The target is an Apple domain-containing protein from Pythium, possibly a single domain of it.

Target sequence: MGQCGSSQTGVSRCPEGHYCQPWNPSYYQCIPAPEDKKCPTVLPGWDFYGSDLETKYGLLPGECCDACYNSRECRVFTFVNYNSDGKSACYLKSAINEQRVAPDAVSGYKNRFAVIGNQ

Starting binder sequence: MSARLRALLSRLPPEDQRDFLDMAQIQLNMSGSLREAARAIRADENFKDAAEKYGKKLAEEMLEAFLDQQ

Every structure and outcome here comes from a model's prediction, and none has been measured.

## Design 1: Asp22→Gly and Asn29→Arg

In the binder's second helix, Asp22 forms a salt bridge with target Arg75 and rests against Ile96, while Asn29 hydrogen-bonds to target Gln99. How does a variant with Asp22→Gly and Asn29→Arg fare against the starting design?

Result: It is predicted to fare much worse, with no reliable bound arrangement. Glycine cannot form the salt bridge and tends to destabilize helices, and arginine may crowd Gln99. Either could be responsible.

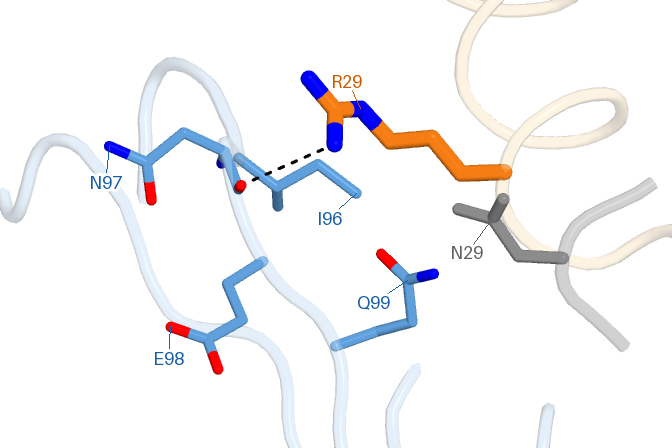
Asn29→Arg near target Ile96 and Gln99, with the old side chain gray, the new one orange and target residues blue. Dashes in these pictures mark polar contacts in a single prediction; the text goes by what most predictions agree on, which may be fewer bonds.

## Design 2: Met30→Tyr

Binder Met30, further along that helix, lies against Leu43 and Trp46 on the target's strands. Does Met30→Tyr improve binding, or is it a liability?

Result: The model finds it a serious liability. Tyrosine touches the same residues, but binder Ile26 loses its backbone hydrogen bond to target Gln99. A rigid ring may displace the helix where flexible methionine fits.

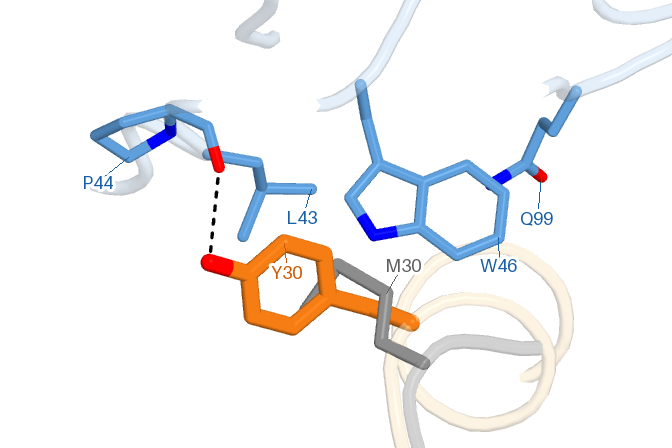
Met30→Tyr beside target Leu43, Trp46 and Gln99.

## Design 3: Gln27→Lys

Binder Gln27, also in the second helix, hydrogen-bonds to target Tyr109. What happens to binding with Gln27→Lys?

Result: Predicted binding increases, and Lys27 joins the best design so far. Lysine only grazes target Thr41, Leu43 and Tyr109, so the hydrogen bond appears dispensable. These light contacts do not explain the gain.

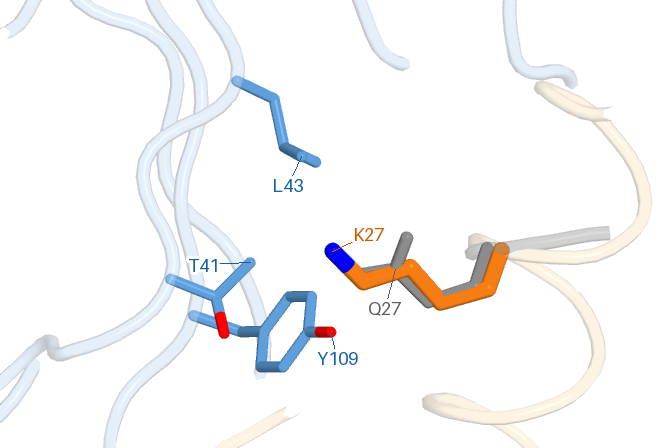
Gln27→Lys near target Thr41, Leu43 and Tyr109.

## Design 4: Asn29→Phe

Binder Asn29 both leans on and hydrogen-bonds to target Gln99. How does Asn29→Phe compare with the best design so far?

Result: It fares far worse in the prediction, which finds no dependable placement for the binder. Phenylalanine cannot replace the amide's hydrogen bond. Like the earlier arginine, it may also be too large here.

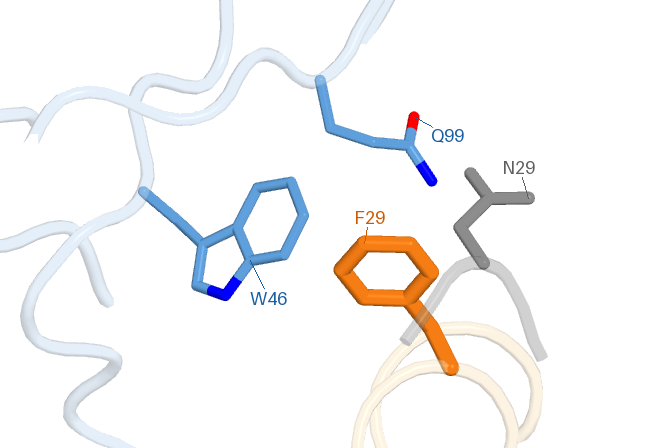
Asn29→Phe near target Trp46 and Gln99.

## Design 5: Glu15→Lys and Phe20→Tyr

In the second helix, binder Glu15 brushes target Arg72, Arg75 and Arg112, and binder Phe20 brushes target Phe113. Do Glu15→Lys and Phe20→Tyr help or hurt?

Result: They hurt predicted binding. Lys15 keeps only a faint contact with Arg112, and Tyr20 still just reaches Phe113. A positive charge near these arginines is plausibly unfavorable, though the tyrosine could contribute.

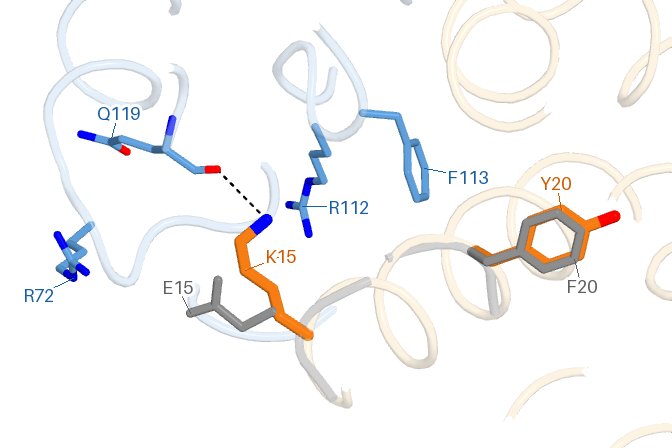
Glu15→Lys and Phe20→Tyr near target Arg72, Arg112 and Phe113.

## Design 6: Glu15→Thr and Asp22→Ser

Binder Glu15 lies at the edge of the target's arginines, and binder Asp22 pairs with Arg75. Suppose Glu15→Thr and Asp22→Ser go in together: what happens to binding?

Result: Computed binding falls sharply. Thr15 remains peripheral, while Ser22 loses the salt bridge and only skims target Ile96. Removing two negative charges beside a positive patch is the likely cause, and a new salt bridge from binder Glu45 to target Lys37 does not compensate.

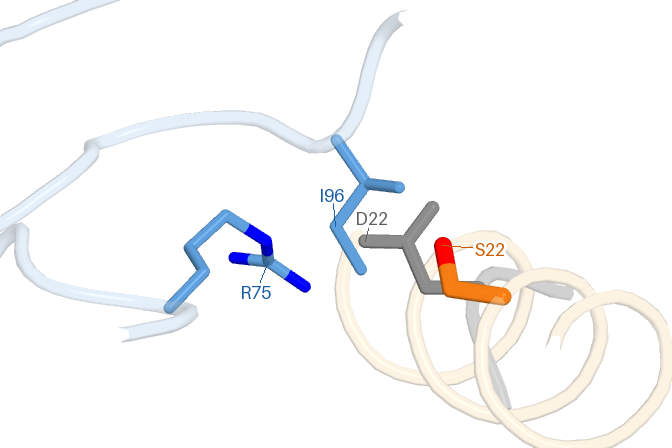
Asp22→Ser near target Arg75 and Ile96.

## Design 7: Asn46→Tyr

In the binder's fourth helix, Asn46 hydrogen-bonds to the backbone of target Arg112 and touches Phe113. How does the Asn46→Tyr variant fare?

Result: It is expected to fare much worse. Tyrosine contacts target Asn111 and Phe113 without that hydrogen bond, and binder Asp19 stops packing against Arg112 and Phe113. The larger side chain may disturb the fit around this target loop.

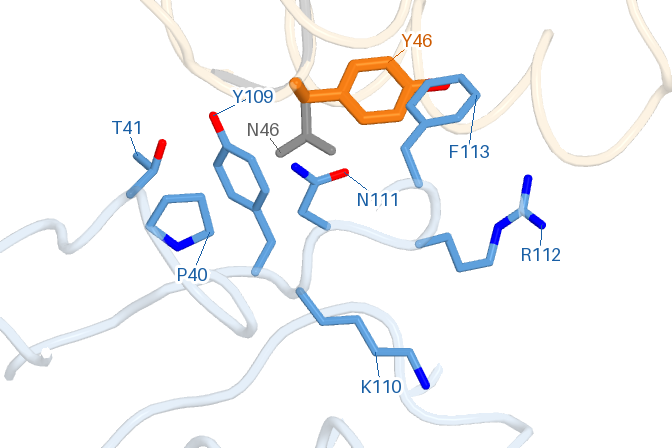
Asn46→Tyr beside the target loop from Tyr109 to Phe113.

## Design 8: Asp16→Phe and Asn46→His

Binder Asp16, in the second helix, and Asn46, in the fourth, both touch target Phe113. Are Asp16→Phe and Asn46→His an improvement or a liability?

Result: They are a major predicted liability, leaving the binder's position uncertain. Two added rings may overcrowd the loop. That fits the tyrosine result at position 46, but neither mutation is tested alone.

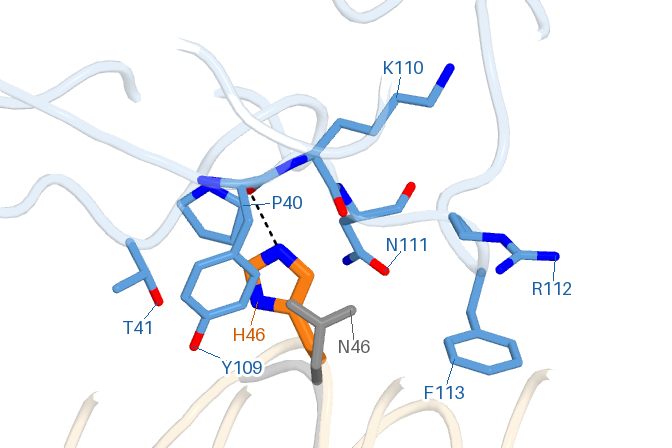
Asn46→His near target Tyr109, Asn111, Arg112 and Phe113.

## Design 9: Asp16→Phe and Asp49→Asn

Binder Asp16 rests on target Phe113, while Asp49, in the fourth helix, hydrogen-bonds to target Asn111 and touches Phe113 and Ala114. What happens with Asp16→Phe and Asp49→Asn?

Result: Modelled binding drops steeply. Both new residues touch Phe113, and Asn49 keeps the hydrogen bond but loses Ala114. Phe16 appears in two poor designs, which makes it suspect, though removing two acids near target Arg112's loop may also matter.

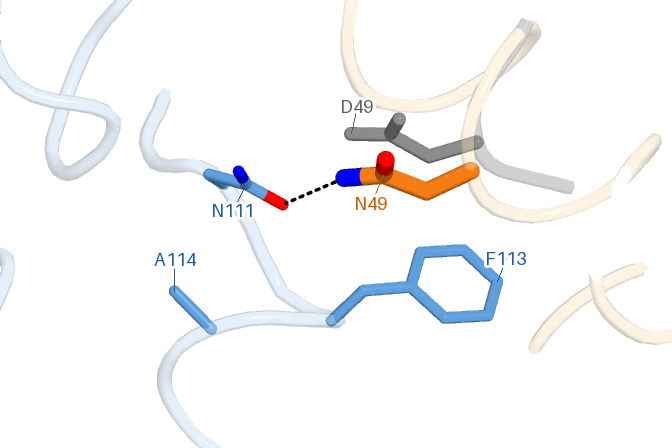
Asp49→Asn beside target Asn111, Phe113 and Ala114.

## Design 10: Asp16→Gln and Tyr54→Thr

Binder Tyr54, in the fourth helix, shares target Phe113 with binder Asp16. How does a variant with Asp16→Gln and Tyr54→Thr compare?

Result: It is predicted to fare worse. Both new residues contact target Val115 instead, and binder Asp49 also leaves Phe113, although binder Met23 now reaches it. The group of side chains around this ring seems to rearrange unfavorably.

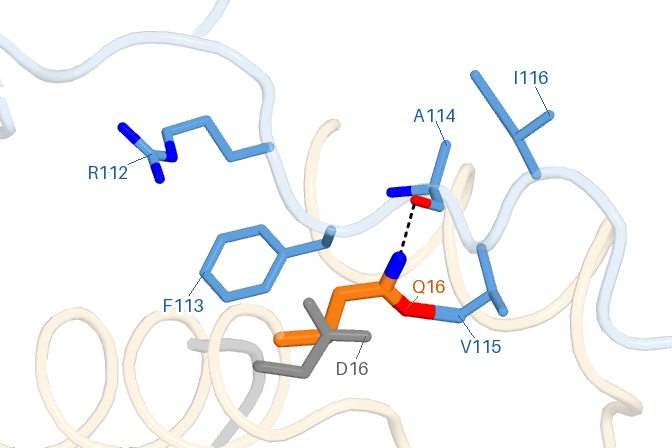
Asp16→Gln near target Arg112, Phe113 and Val115.

## Design 11: Asp16→His and Ala50→Phe

Binder Ala50, in the fourth helix, sits against target Phe113, as does binder Asp16. Do Asp16→His and Ala50→Phe help or hurt?

Result: Neither; the prediction is about neutral, and the pair is not kept. Both residues touch Phe113, and His16 adds a hydrogen bond to the backbone of target Arg112. Binder Tyr54 loses its contact with Phe113, so gains and losses may cancel.

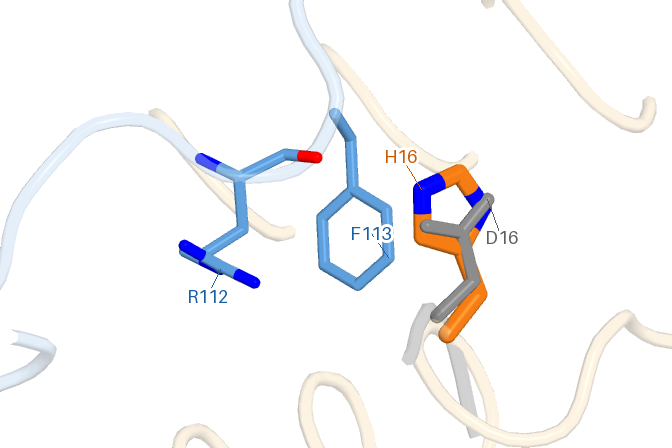
Asp16→His beside target Arg112 and Phe113.

## Design 12: Asp16→Pro and Ala50→Val

The binder again starts with Asp16 and Ala50 against target Phe113. What happens to binding with Asp16→Pro and Ala50→Val?

Result: Predicted binding decreases greatly. Both still touch Phe113, but binder Asp22 slips off target Ile96, and binder Asn46 loses its hydrogen bond to target Arg112. Proline constrains the backbone and branched valine suits helices poorly, so either may distort the fit.

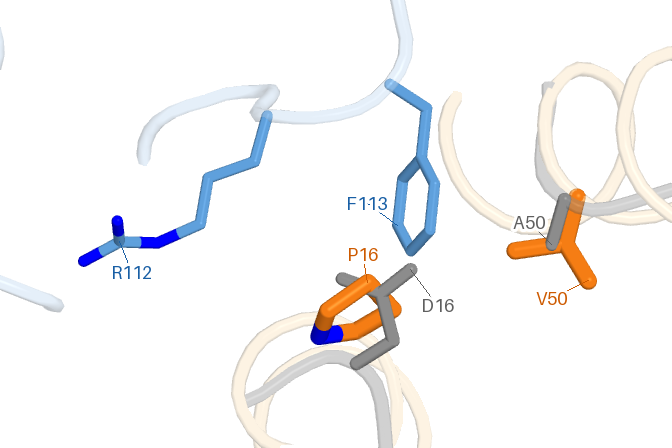
Asp16→Pro and Ala50→Val near target Arg112 and Phe113.

## Design 13: Glu15→Asp and Ala50→Met

Binder Glu15 lightly contacts the target's arginines, and binder Ala50 offers target Phe113 only a methyl group. How does a variant with Glu15→Asp and Ala50→Met fare?

Result: It fares better in the model, and both mutations are carried forward. Asp15 keeps a negative charge near Arg75 and Arg112, while flexible Met50 may cover Phe113 more fully. Binder Asn46 trades its hydrogen bond to Arg112 for contact with target Tyr109, and binder Gln25 settles against target Ile96. The credit cannot be divided.

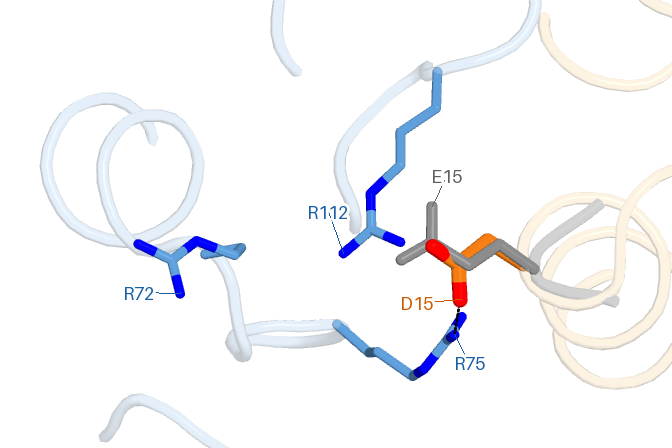
Glu15→Asp near target Arg72, Arg75 and Arg112.

## Design 14: Asp16→His and Arg18→Glu

Binder Asp16 touches target Phe113, and binder Arg18, in the same helix, lies against the like-charged target Arg75. Are Asp16→His and Arg18→Glu a benefit or a liability?

Result: They improve predicted binding, and both enter the best design so far. His16 contacts target Arg112 and Phe113 and hydrogen-bonds to the Arg112 backbone. Glu18 hardly reaches Arg75 but presumably relieves repulsion. Either or both may account for the gain, which comes even though binder Asp19 loses its salt bridge to Arg75.

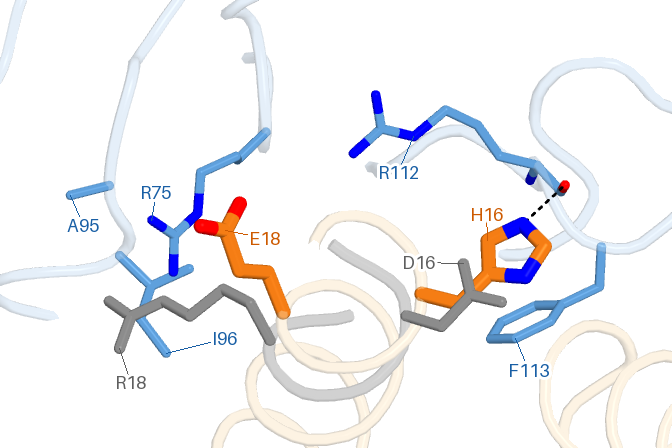
Arg18→Glu and Asp16→His near target Arg75, Arg112 and Phe113.

## Design 15: Met23→Phe and Met50→Arg

Binder Met23, in the second helix, rests on target Tyr109, and binder Met50 on target Phe113. What happens with Met23→Phe and Met50→Arg?

Result: Expected binding falls heavily, and no trustworthy complex emerges. Phenylalanine may be too rigid beside Tyr109, and arginine brings positive charge to a loop already carrying Lys110 and Arg112. Either could be the cause.

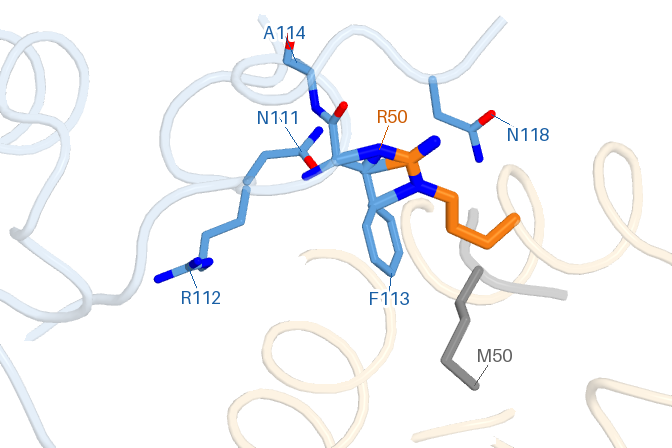
Met50→Arg near target Asn111, Arg112 and Phe113.

## Design 16: Lys27→Ser

Binder Lys27 makes only glancing contacts with target Thr41, Leu43 and Tyr109. How does the Lys27→Ser variant fare?

Result: It is predicted to fare much worse. Serine holds no lasting target contact, and Asp44, in a binder loop, stops packing against Tyr109. Since glutamine and lysine both do better, length or helix stability may matter here.

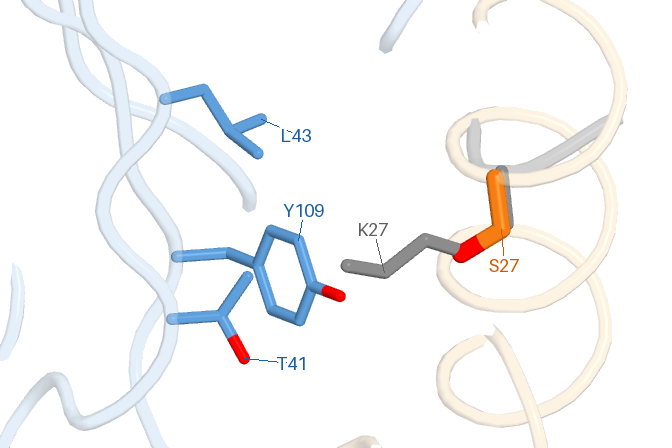
Lys27→Ser near target Thr41, Leu43 and Tyr109.

## Design 17: Phe20→Leu and Glu45→Gln

Binder Phe20 grazes target Phe113, and binder Glu45, in the fourth helix, lies against target Pro40. Do Phe20→Leu and Glu45→Gln help or hurt?

Result: The pair is about neutral in the model and is not kept. Both contacts persist, suggesting that neither the ring at position 20 nor the charge at 45 is essential.

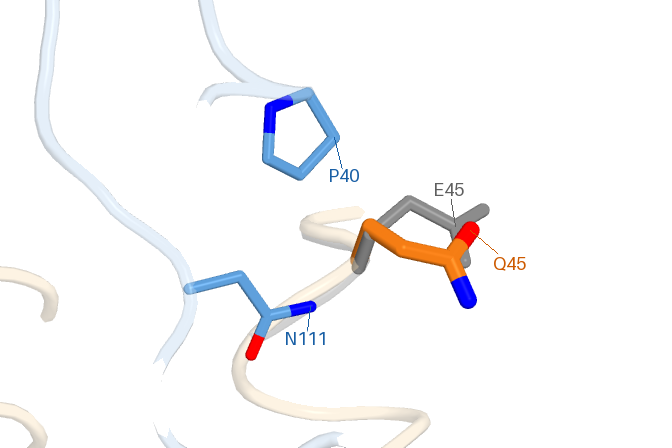
Glu45→Gln near target Pro40 and Asn111.

## Design 18: Glu18→Ser and Asn46→Gln

Binder Glu18 just reaches target Arg75, while binder Asn46 nestles against target Tyr109, Asn111 and Phe113. What happens with Glu18→Ser and Asn46→Gln?

Result: Predicted binding decreases sharply. The new residues keep the same neighbors, and binder Asp19 regains its salt bridge to Arg75. However, binder Asp44 stops packing on Tyr109, and binder Asp49 on Phe113. Position 46 may again lack room, though the lost charge at 18 could contribute.

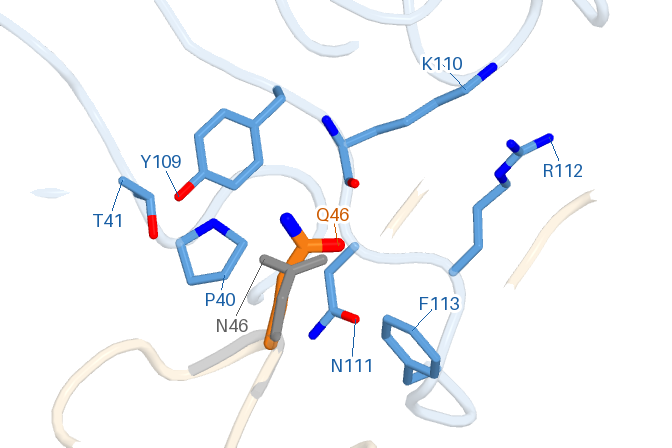
Asn46→Gln beside the target loop from Tyr109 to Phe113.

## Design 19: Glu45→Tyr

Binder Glu45 rests on target Pro40. How does Glu45→Tyr compare with the best design so far?

Result: It fares far worse in the prediction. Tyrosine still touches Pro40, but neighboring binder Asp44 no longer packs against target Tyr109. Because the design with Gln45 holds steady, bulk is a likelier cause than lost charge.

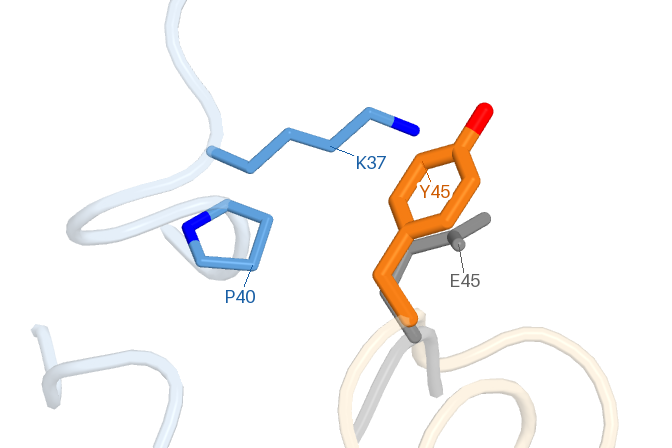
Glu45→Tyr near target Lys37 and Pro40.

## What the predictions favor

The best design overall is design 14, which carries Glu15→Asp, Asp16→His, Arg18→Glu, Gln27→Lys and Ala50→Met. Its interface is modelled with confidence, and it is predicted to bind far better than the starting design.

Final binder sequence: MSARLRALLSRLPPDHQEDFLDMAQIKLNMSGSLREAARAIRADENFKDMAEKYGKKLAEEMLEAFLDQQ

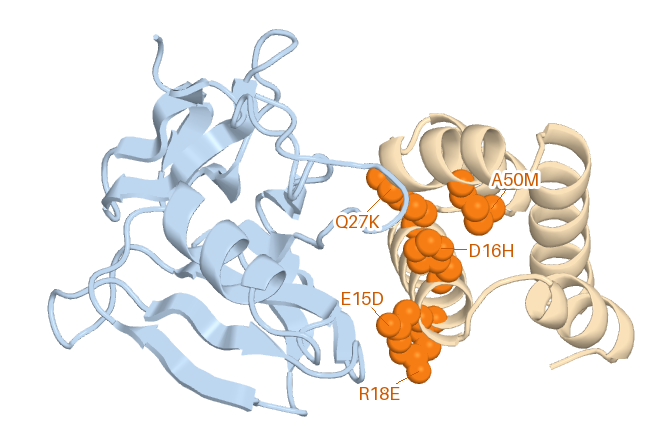
The final complex, with the target pale blue, the binder pale orange and the mutated side chains as orange spheres.

Facing target Arg75 and Arg112, the predictions favor acidic binder residues: Asp22 and Asp19 form salt bridges, with Asp15 and Glu18 at the margin. Further along the second helix, Met23, Ile26 and Met30 supply nonaromatic hydrophobic side chains for the patch formed by target Leu43, Trp46, Phe48, Ile96 and Tyr109. Position 29 favors a small amide to hydrogen-bond with target Gln99, and position 27 a long side chain such as lysine.

Target Phe113 is surrounded by binder His16, Asp19, Asn46, Asp49, Met50 and Tyr54, with histidine and methionine each supported only as part of a pair. Binder Asp44 hydrogen-bonds to target Thr41 and Tyr109, binder Asp49 does so to target Asn111, and position 45 suits glutamate or glutamine against target Pro40.

The predictions argue against aromatic rings at binder positions 29, 30, 45 and 46 and against serine at 27. Less directly, they discourage positive charge near the target's arginines, removal of Asp22, phenylalanine or proline at 16, and even modest enlargement of Asn46.